Q: The target is the Arp2/3 complex 41 kDa subunit: MSAPKSFHLCDNIGCHCWNVDATKIAYSPCSKEIIVASFDGNKFTTEAKLNEHDARVTGIDWAAQSNRIVSCSEDRNAYVWTQNENGEWVPVLVLLRIDFAATDIKWSPNESKFACASGNKLVAVCRFNEESNWWASDHS

The starting nanobody, numbered sequentially, is: EVQLVESGGGLVQAGGSLGLSCSASGLGIIILQRGWYRQAPGKQREFVARIQIGGKSKYADTVKGRFTISRDNAKNTVYLQMNSLKPEDTAVYYCSSVDGMGTEYWGQGTLVTVSS

Predicted starting complex, target first:
Amino acid sequence: MSAPKSFHLCDNIGCHCWNVDATKIAYSPCSKEIIVASFDGNKFTTEAKLNEHDARVTGIDWAAQSNRIVSCSEDRNAYVWTQNENGEWVPVLVLLRIDFAATDIKWSPNESKFACASGNKLVAVCRFNEESNWWASDHS
Amino acid sequence: EVQLVESGGGLVQAGGSLGLSCSASGLGIIILQRGWYRQAPGKQREFVARIQIGGKSKYADTVKGRFTISRDNAKNTVYLQMNSLKPEDTAVYYCSSVDGMGTEYWGQGTLVTVSS
């Protein structure tokens, strides 16, 4: 086994996550942008730039089963990103109703909800509401 | 099922303005992300604008400053105000909506022709 390989994606990576089979990475270069890149074992190739947040992205997570990405930001918003049939990532806003910057976000293991941490030590838990087909925050 | 119907397309001279609207029926989901895309003959459909439930909007660089997206949730309608139109804005304009599962709904399109 050889030494670990290193790759240069950008000058500064603020957060990242892999998809289920580690063929793609989502990362943010400490900006409001999210970059999705494929990895073939030798090279990263940019596939998409996700430009919806208005401030630095602070957390990204990739759901293994549903293939959804969730992101959070200093703009106090979260987005659920779903890939359509054309390979485009479509963002849907989740109203977190938090007063401080979001600092991290994670899917639950069964992907029925996600949790978003904020700078005031609160965690917003968002569940999918089947009646409305929408993600709703439980204020906690 | 959700049906989206665009209206307001037509012929307009370069430099002119035109307002598009898109009504939704079949579902009363007011929390949908709404958007506009366009497709010129022989080209791929391209993003124009989107608006989230809370009113936050995004625009393609080619239309920023000239186009404004808005929504009226009481009427289940999304609007696209197009100002300073150019011949390259000629296309069929499609209304879109996206639910929380990421399901996309599309209208049939309305033709906008900008003559020089």

Every structure and binding outcome here is predicted rather than measured.

Would I to F at position 31 with Q to Y at position 52 make a stronger or a weaker binding candidate?

A: Neither; it seems equivalent in prediction, so the starting design remains the incumbent. In CDR1, F31 gives up isoleucine's packing on target S132 and W134. In CDR2, Y52 keeps a hydrogen bond to target E52 and trades bonds to the target's P91 and L93 backbone for broader packing, which may compensate.

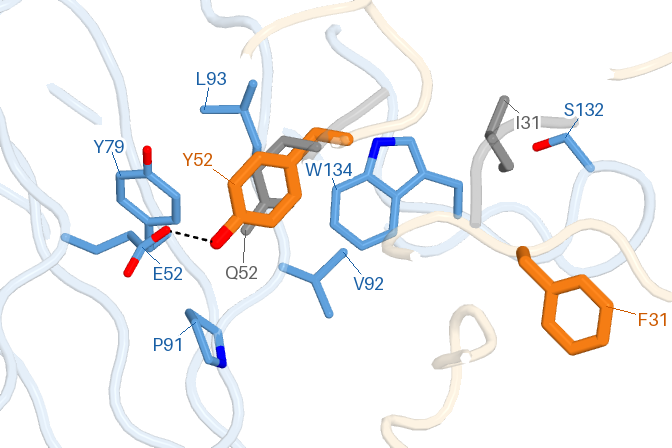
Q to Y at position 52 and I to F at position 31 near target E52, L93 and W134, with old side chains gray, new ones orange and target residues blue. Throughout, dashed lines are the polar contacts of just the one model drawn; some don't hold up in repeat predictions, and the text doesn't count them.

Q: Is affinity likely to rise or fall with I to V at position 29, V to D at position 98 and G to F at position 100?

A: It is predicted to fall sharply, and no reliable binding arrangement emerges. In CDR3, V98 rests on target V90 and V92, a greasy surface ill suited to aspartate. G100 bonds through its backbone to target N133 and W135, where phenylalanine may not fit. Position 29 only grazes the target.

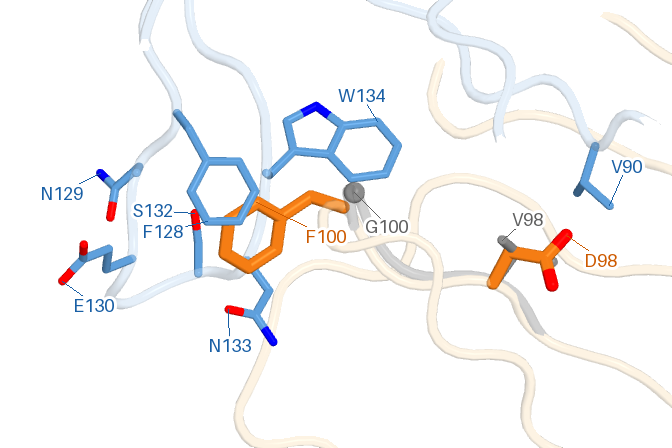
G to F at position 100 and V to D at position 98, overlaid on the earlier pose near target V90, N133 and W134.

Q: For binding, is I to Y at position 29, Q to N at position 33 and G to V at position 102 an upgrade or a downgrade?

A: A predicted downgrade. Y29 finds no lasting contact, N33 preserves the bond to target P91's backbone, and V102 adds packing on target T82, V90 and W134. However, binder G100 loses its backbone bond to target N133, and binder I31 leaves target W134, perhaps outweighing that addition.

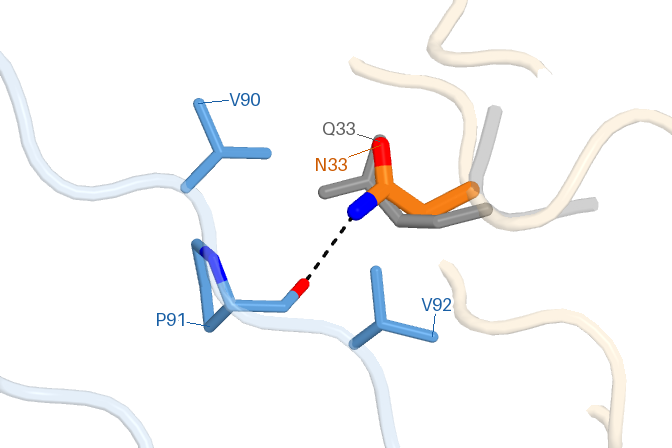
Q to N at position 33, beside target V90, P91 and V92.

Q: Does I to K at position 31 with I to W at position 53 give a stronger or a weaker candidate?

A: Stronger, the prediction suggests, and this becomes the incumbent. K31 leaves target S132 but still lies against target W134. W53 packs on that same tryptophan, which isoleucine only brushed. The larger ring plausibly helps, though neither substitution is tried alone.

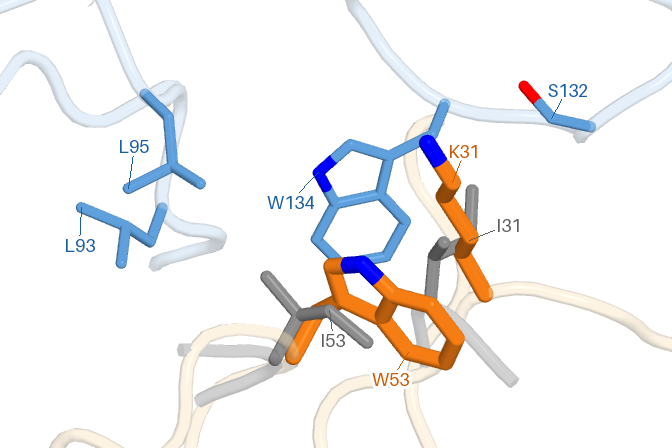
I to K at position 31 and I to W at position 53, near target L93, S132 and W134.

Q: Assess whether Q to P at position 33 with M to G at position 101 gains or loses affinity.

A: It is expected to lose a great deal. P33 packs on target V90 and V92 but cannot donate glutamine's hydrogen bond to target P91. G101 gives up methionine's packing on target F128 and its backbone bond to target R68. The nanobody shifts, and binder Q52 loses its hold on target V92 and L93.

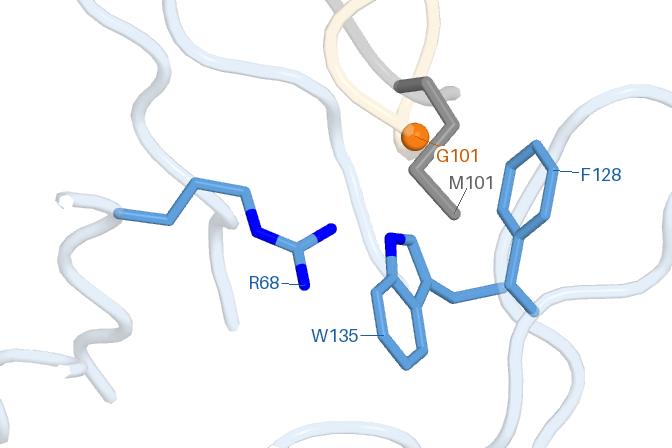
M to G at position 101, near target R68, F128 and W135.

Q: Is R to A at position 50 with M to Q at position 101 an upgrade or a downgrade?

A: A large predicted downgrade. Q101 preserves methionine's contacts, so suspicion falls on A50, which forfeits arginine's salt bridge with target E52 and packing on target P91. Binder K58 picks up a bridge to that glutamate, but binder Q33 and Q52 both lose their bonds to target P91.

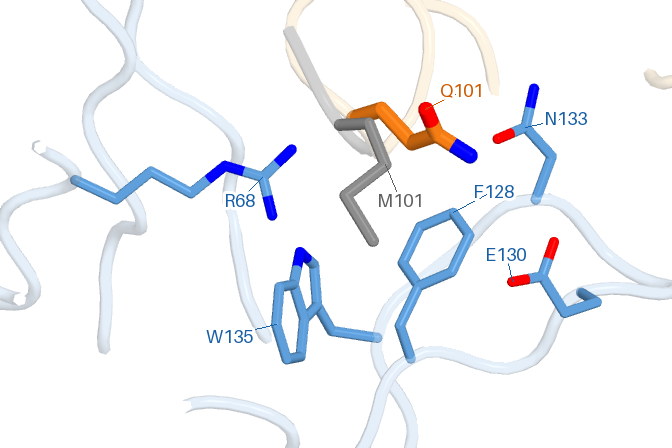
M to Q at position 101, near target R68 and F128.

Q: Would L to Y at position 32 with Q to P at position 33 be stronger or weaker?

A: Weaker, as modelled. Y32 packs on target W134, which leucine hardly reached, and P33 sits against target V92 and W134. The bond from position 33 to target P91 disappears again, suggesting that the added packing does not replace it.

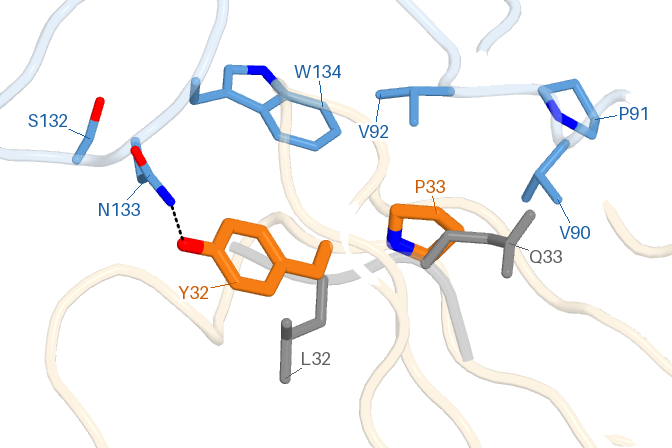
Q to P at position 33 and L to Y at position 32, near target P91, V92 and W134.

Q: What happens to affinity with L to Y at position 27, Q to P at position 33 and M to G at position 101?

A: It is predicted to drop. Y27 reaches target E131, S132 and N133, where leucine had no settled contact. But P33 lacks the bond to target P91, G101 only skims target R68 and F128, and the nanobody shifts. Proline at 33 is a recurring suspect, though always in company.

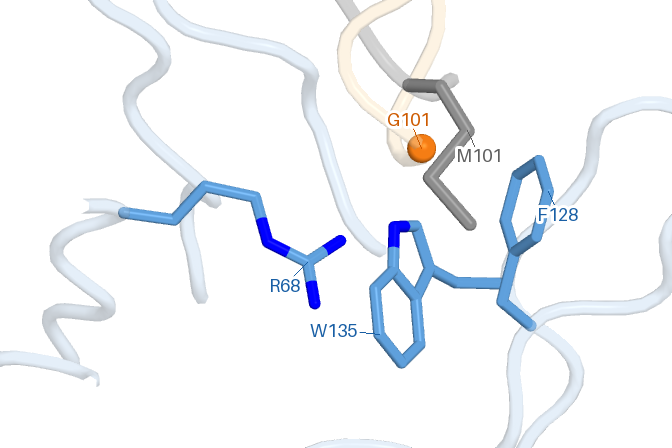
M to G at position 101, beside target R68, F128 and W135.

Q: Is D to G at position 99 with G to A at position 100 an upgrade or a downgrade?

A: A downgrade in prediction. A100 retains the backbone bonds and adds packing on target F128, W134 and W135, while G99 drops aspartate's hydrogen bond to target N133. Bonds from binder Q33 to target P91 and binder K56 to target Y79 also vanish, so the cost may be spread across the interface.

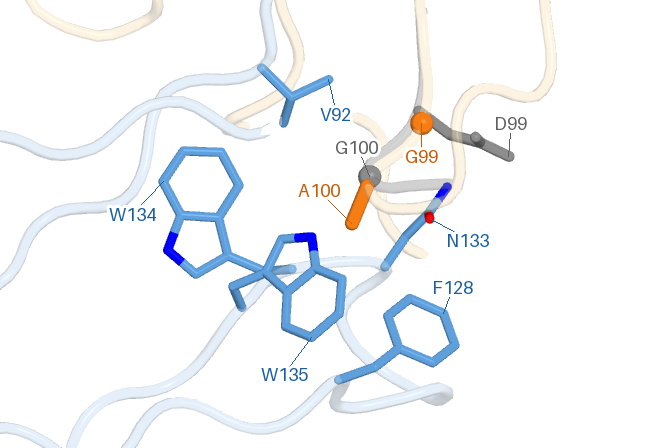
G to A at position 100 and D to G at position 99, near target F128, N133 and W135.

Q: Would K to N at position 58 with G to Q at position 102 be stronger or weaker?

A: Neither; predicted binding seems equivalent, and the incumbent stays. N58 keeps lysine's packing on target E52 and adds hydrogen bonds to it and to target N51. Q102 bonds to target R68, T82, V80 and V90, where glycine made little contact. The contacts do not explain why this brings no gain.

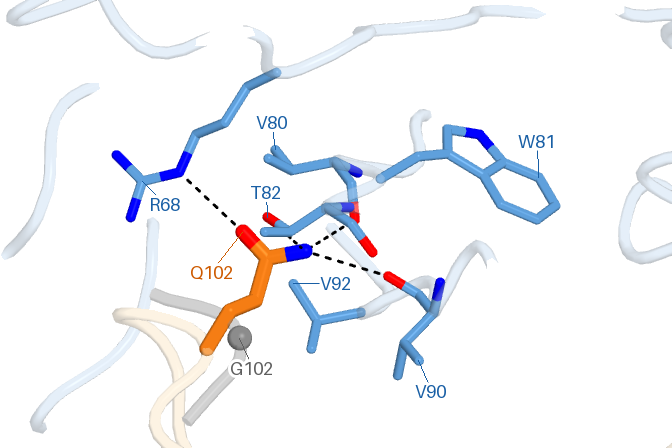
G to Q at position 102, among target R68, V80, T82 and V90.

Q: Assess the affinity after K to Y at position 56 and E to V at position 104.

A: A steep loss is expected. K56 forms a salt bridge with target D54 and bonds to target Y79 and the E52 backbone. Tyrosine bonds only to target D54 and packs on target L93, supplying no positive charge to this acidic patch. V104 exchanges a hydrogen bond to target N84 for packing on target V90. Either change could contribute.

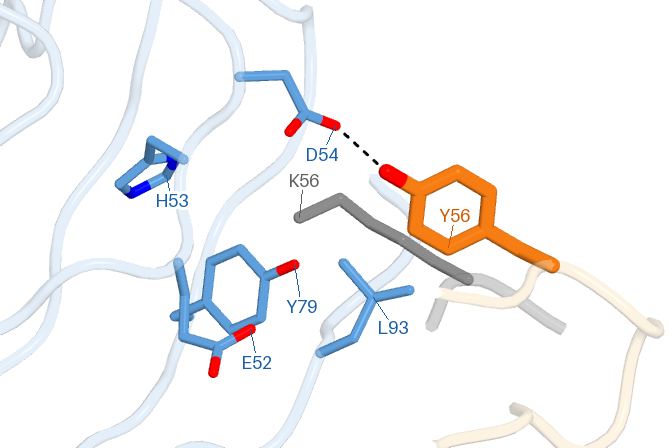
K to Y at position 56, near target E52, D54 and Y79.

Q: Is K to D at position 58 with G to P at position 100 an upgrade or a downgrade?

A: A severe predicted downgrade, with no dependable placement on the target. Aspartate may be repelled by target E52, which lysine lay against. Proline restricts the CDR3 backbone and lacks an amide hydrogen, which could disturb position 100's pairing with target N133.

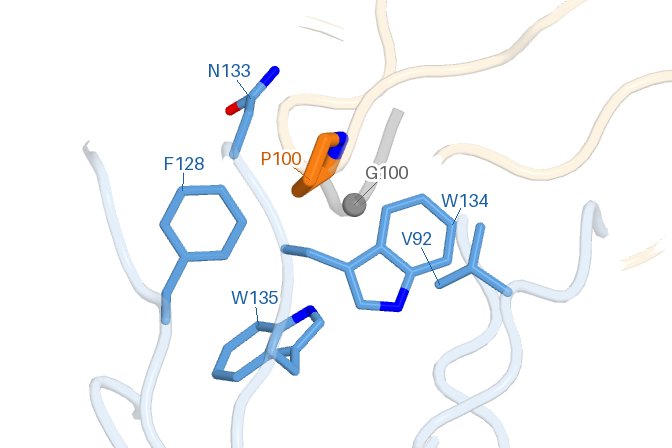
G to P at position 100, overlaid on the earlier pose near target N133, W134 and W135.

Q: Would K to F at position 31, Q to L at position 52 and M to L at position 101 be stronger or weaker?

A: Much weaker in prediction, and the binding arrangement is uncertain. Leucine cannot reproduce binder Q52's hydrogen bonds to target E52, P91 and L93, a plausible cost. The other substitutions replace side chains that rest on target W134 and F128, so blame cannot be assigned.

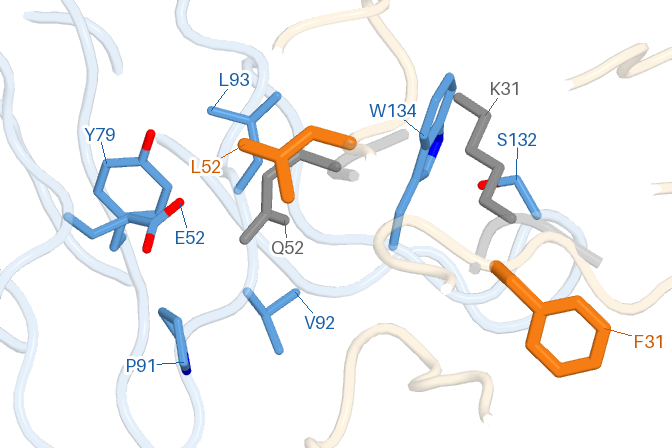
Q to L at position 52 and K to F at position 31, near target E52, L93 and W134.

Q: Is affinity gained or lost with Q to L at position 52, G to P at position 100 and M to L at position 101?

A: Much is predicted to be lost. L52 retains only packing on target L93. P100 keeps the bond to target W135 but loses the backbone pairing with target N133. L101 preserves methionine's contacts, so the first two substitutions look more responsible.

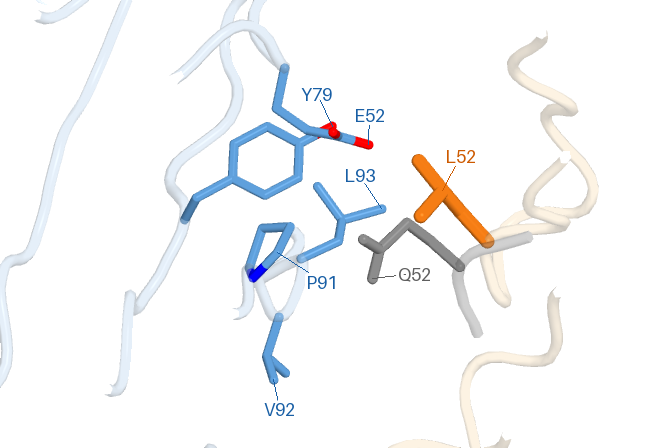
Q to L at position 52, near target E52, Y79, P91 and L93.

Q: Is Q to R at position 52, G to P at position 100 and E to N at position 104 an upgrade or a downgrade?

A: A large predicted downgrade, without a trustworthy bound structure. Arginine might suit target E52's charge yet fit poorly where glutamine bonds to the target backbone. N104 shortens a side chain that reaches target N84. Proline at 100, however, recurs in steep losses and may be enough.

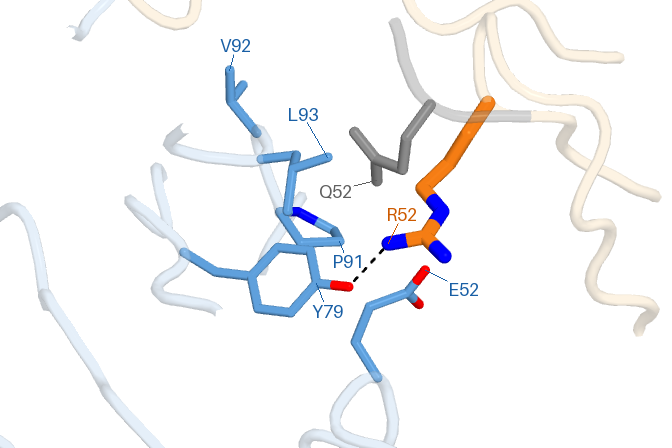
Q to R at position 52, near target E52, P91 and L93.

Q: Would K to I at position 56 with V to I at position 98 be stronger or weaker?

A: Weaker, the modelling suggests. I98 extends valine's packing on target V90 to V92. I56, though, only brushes target E52, D54 and Y79, giving up lysine's salt bridge and hydrogen bonds. As with tyrosine, the missing charge is a likely cost.

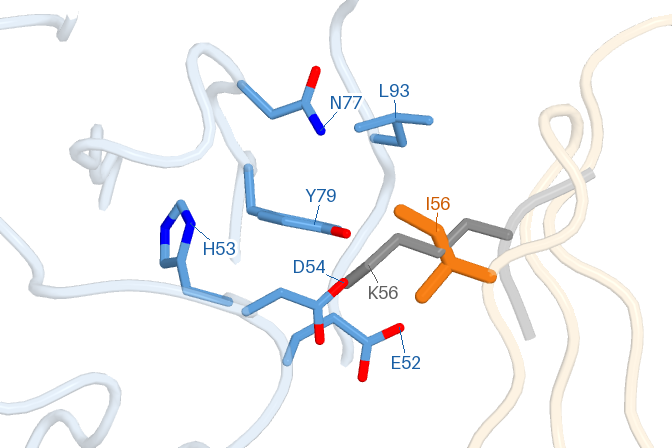
K to I at position 56, near target E52, D54 and Y79.

Q: Assess the affinity after L to Y at position 32, G to N at position 54 and M to G at position 101.

A: A gain is predicted, and this becomes the incumbent. Y32 improves on leucine's glancing contact, packing on target W134 and bonding to target S132's backbone. N54 reaches target L93, where glycine had no firm contact, and binder W53 now engages that leucine too. G101 leaves target F128 but keeps the backbone bond to target R68. The credit cannot be divided, but Y32 and G101 previously appeared only alongside P33, which strengthens suspicion of that proline.

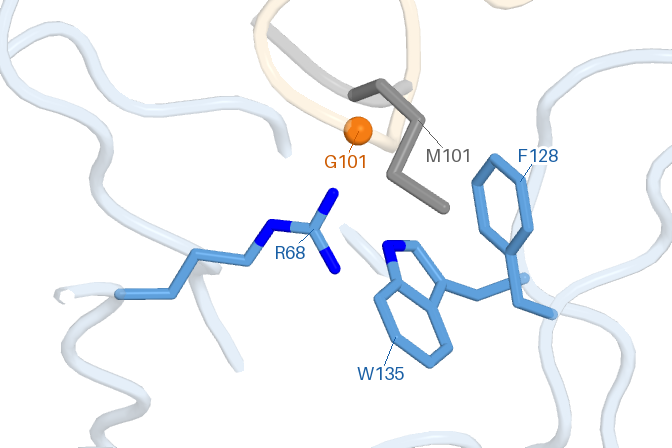
M to G at position 101, with target R68, F128 and W135.

Q: Is L to Y at position 27 with V to Y at position 98 an upgrade or a downgrade?

A: A predicted upgrade, and both substitutions are kept. Y27 packs on target E131 and S132, as leucine does in the incumbent. Y98 stays on target V90 and trades V92 for N84. The rings may cover more surface, though the contacts give no clear explanation, and binder E104 now lies near the like-charged target E85.

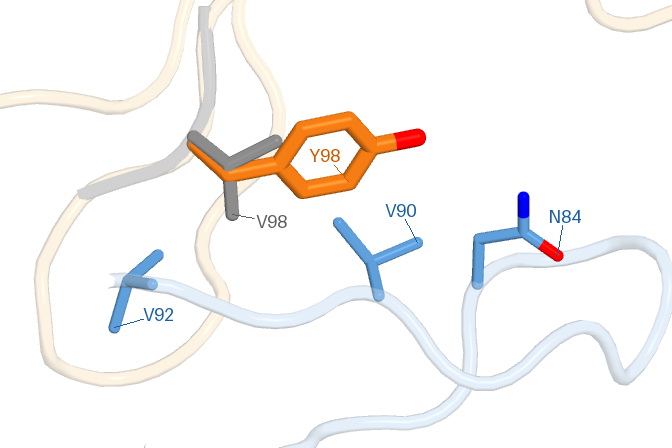
V to Y at position 98, near target N84, V90 and V92.

Q: Which design is best overall, and what does this target want from a binder?

A: That design is the best, with a confidently modelled interface and predicted binding far better than the start: EVQLVESGGGLVQAGGSLGLSCSASGYGIIKYQRGWYRQAPGKQREFVARIQWNGKSKYADTVKGRFTISRDNAKNTVYLQMNSLKPEDTAVYYCSSYDGGGTEYWGQGTLVTVSS

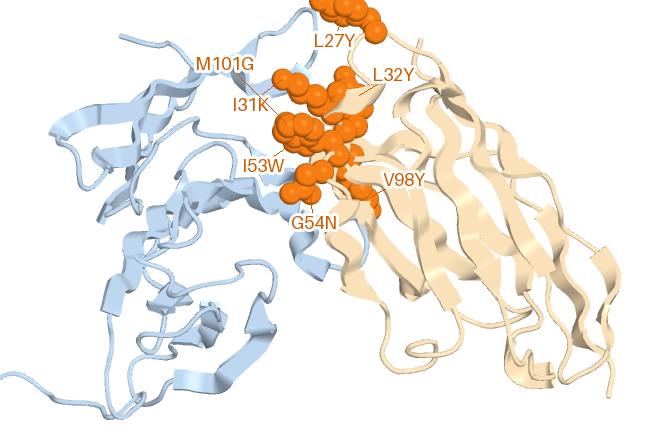
The final complex, with the target pale blue, the binder pale orange and side chains that differ from the start as orange spheres.

The predictions favor positive charges at binder positions 50 and 56, facing target E52 and D54. Position 52 suits a hydrogen-bonding side chain: glutamine links target E52 with the P91 and L93 backbone, and tyrosine seems tolerated. In CDR3, they favor glycine at 100, bonding through its backbone to target N133 and W135, with aspartate retained at 99. Position 101 can bond to target R68 without a side chain.

Around this core, they favor tyrosine at 32 and lysine at 31 against target W134, tryptophan at 53 and asparagine at 54 against target L93, and tyrosines at 27 and 98 against target E131 and S132, and N84 and V90, respectively.

They disfavor proline at 33 or 100, a bulky residue at 100, leucine at 52, aspartate at 58 or 98, and removing the charge at 50 or 56. Because every substitution arrives with others, each preference remains an inference.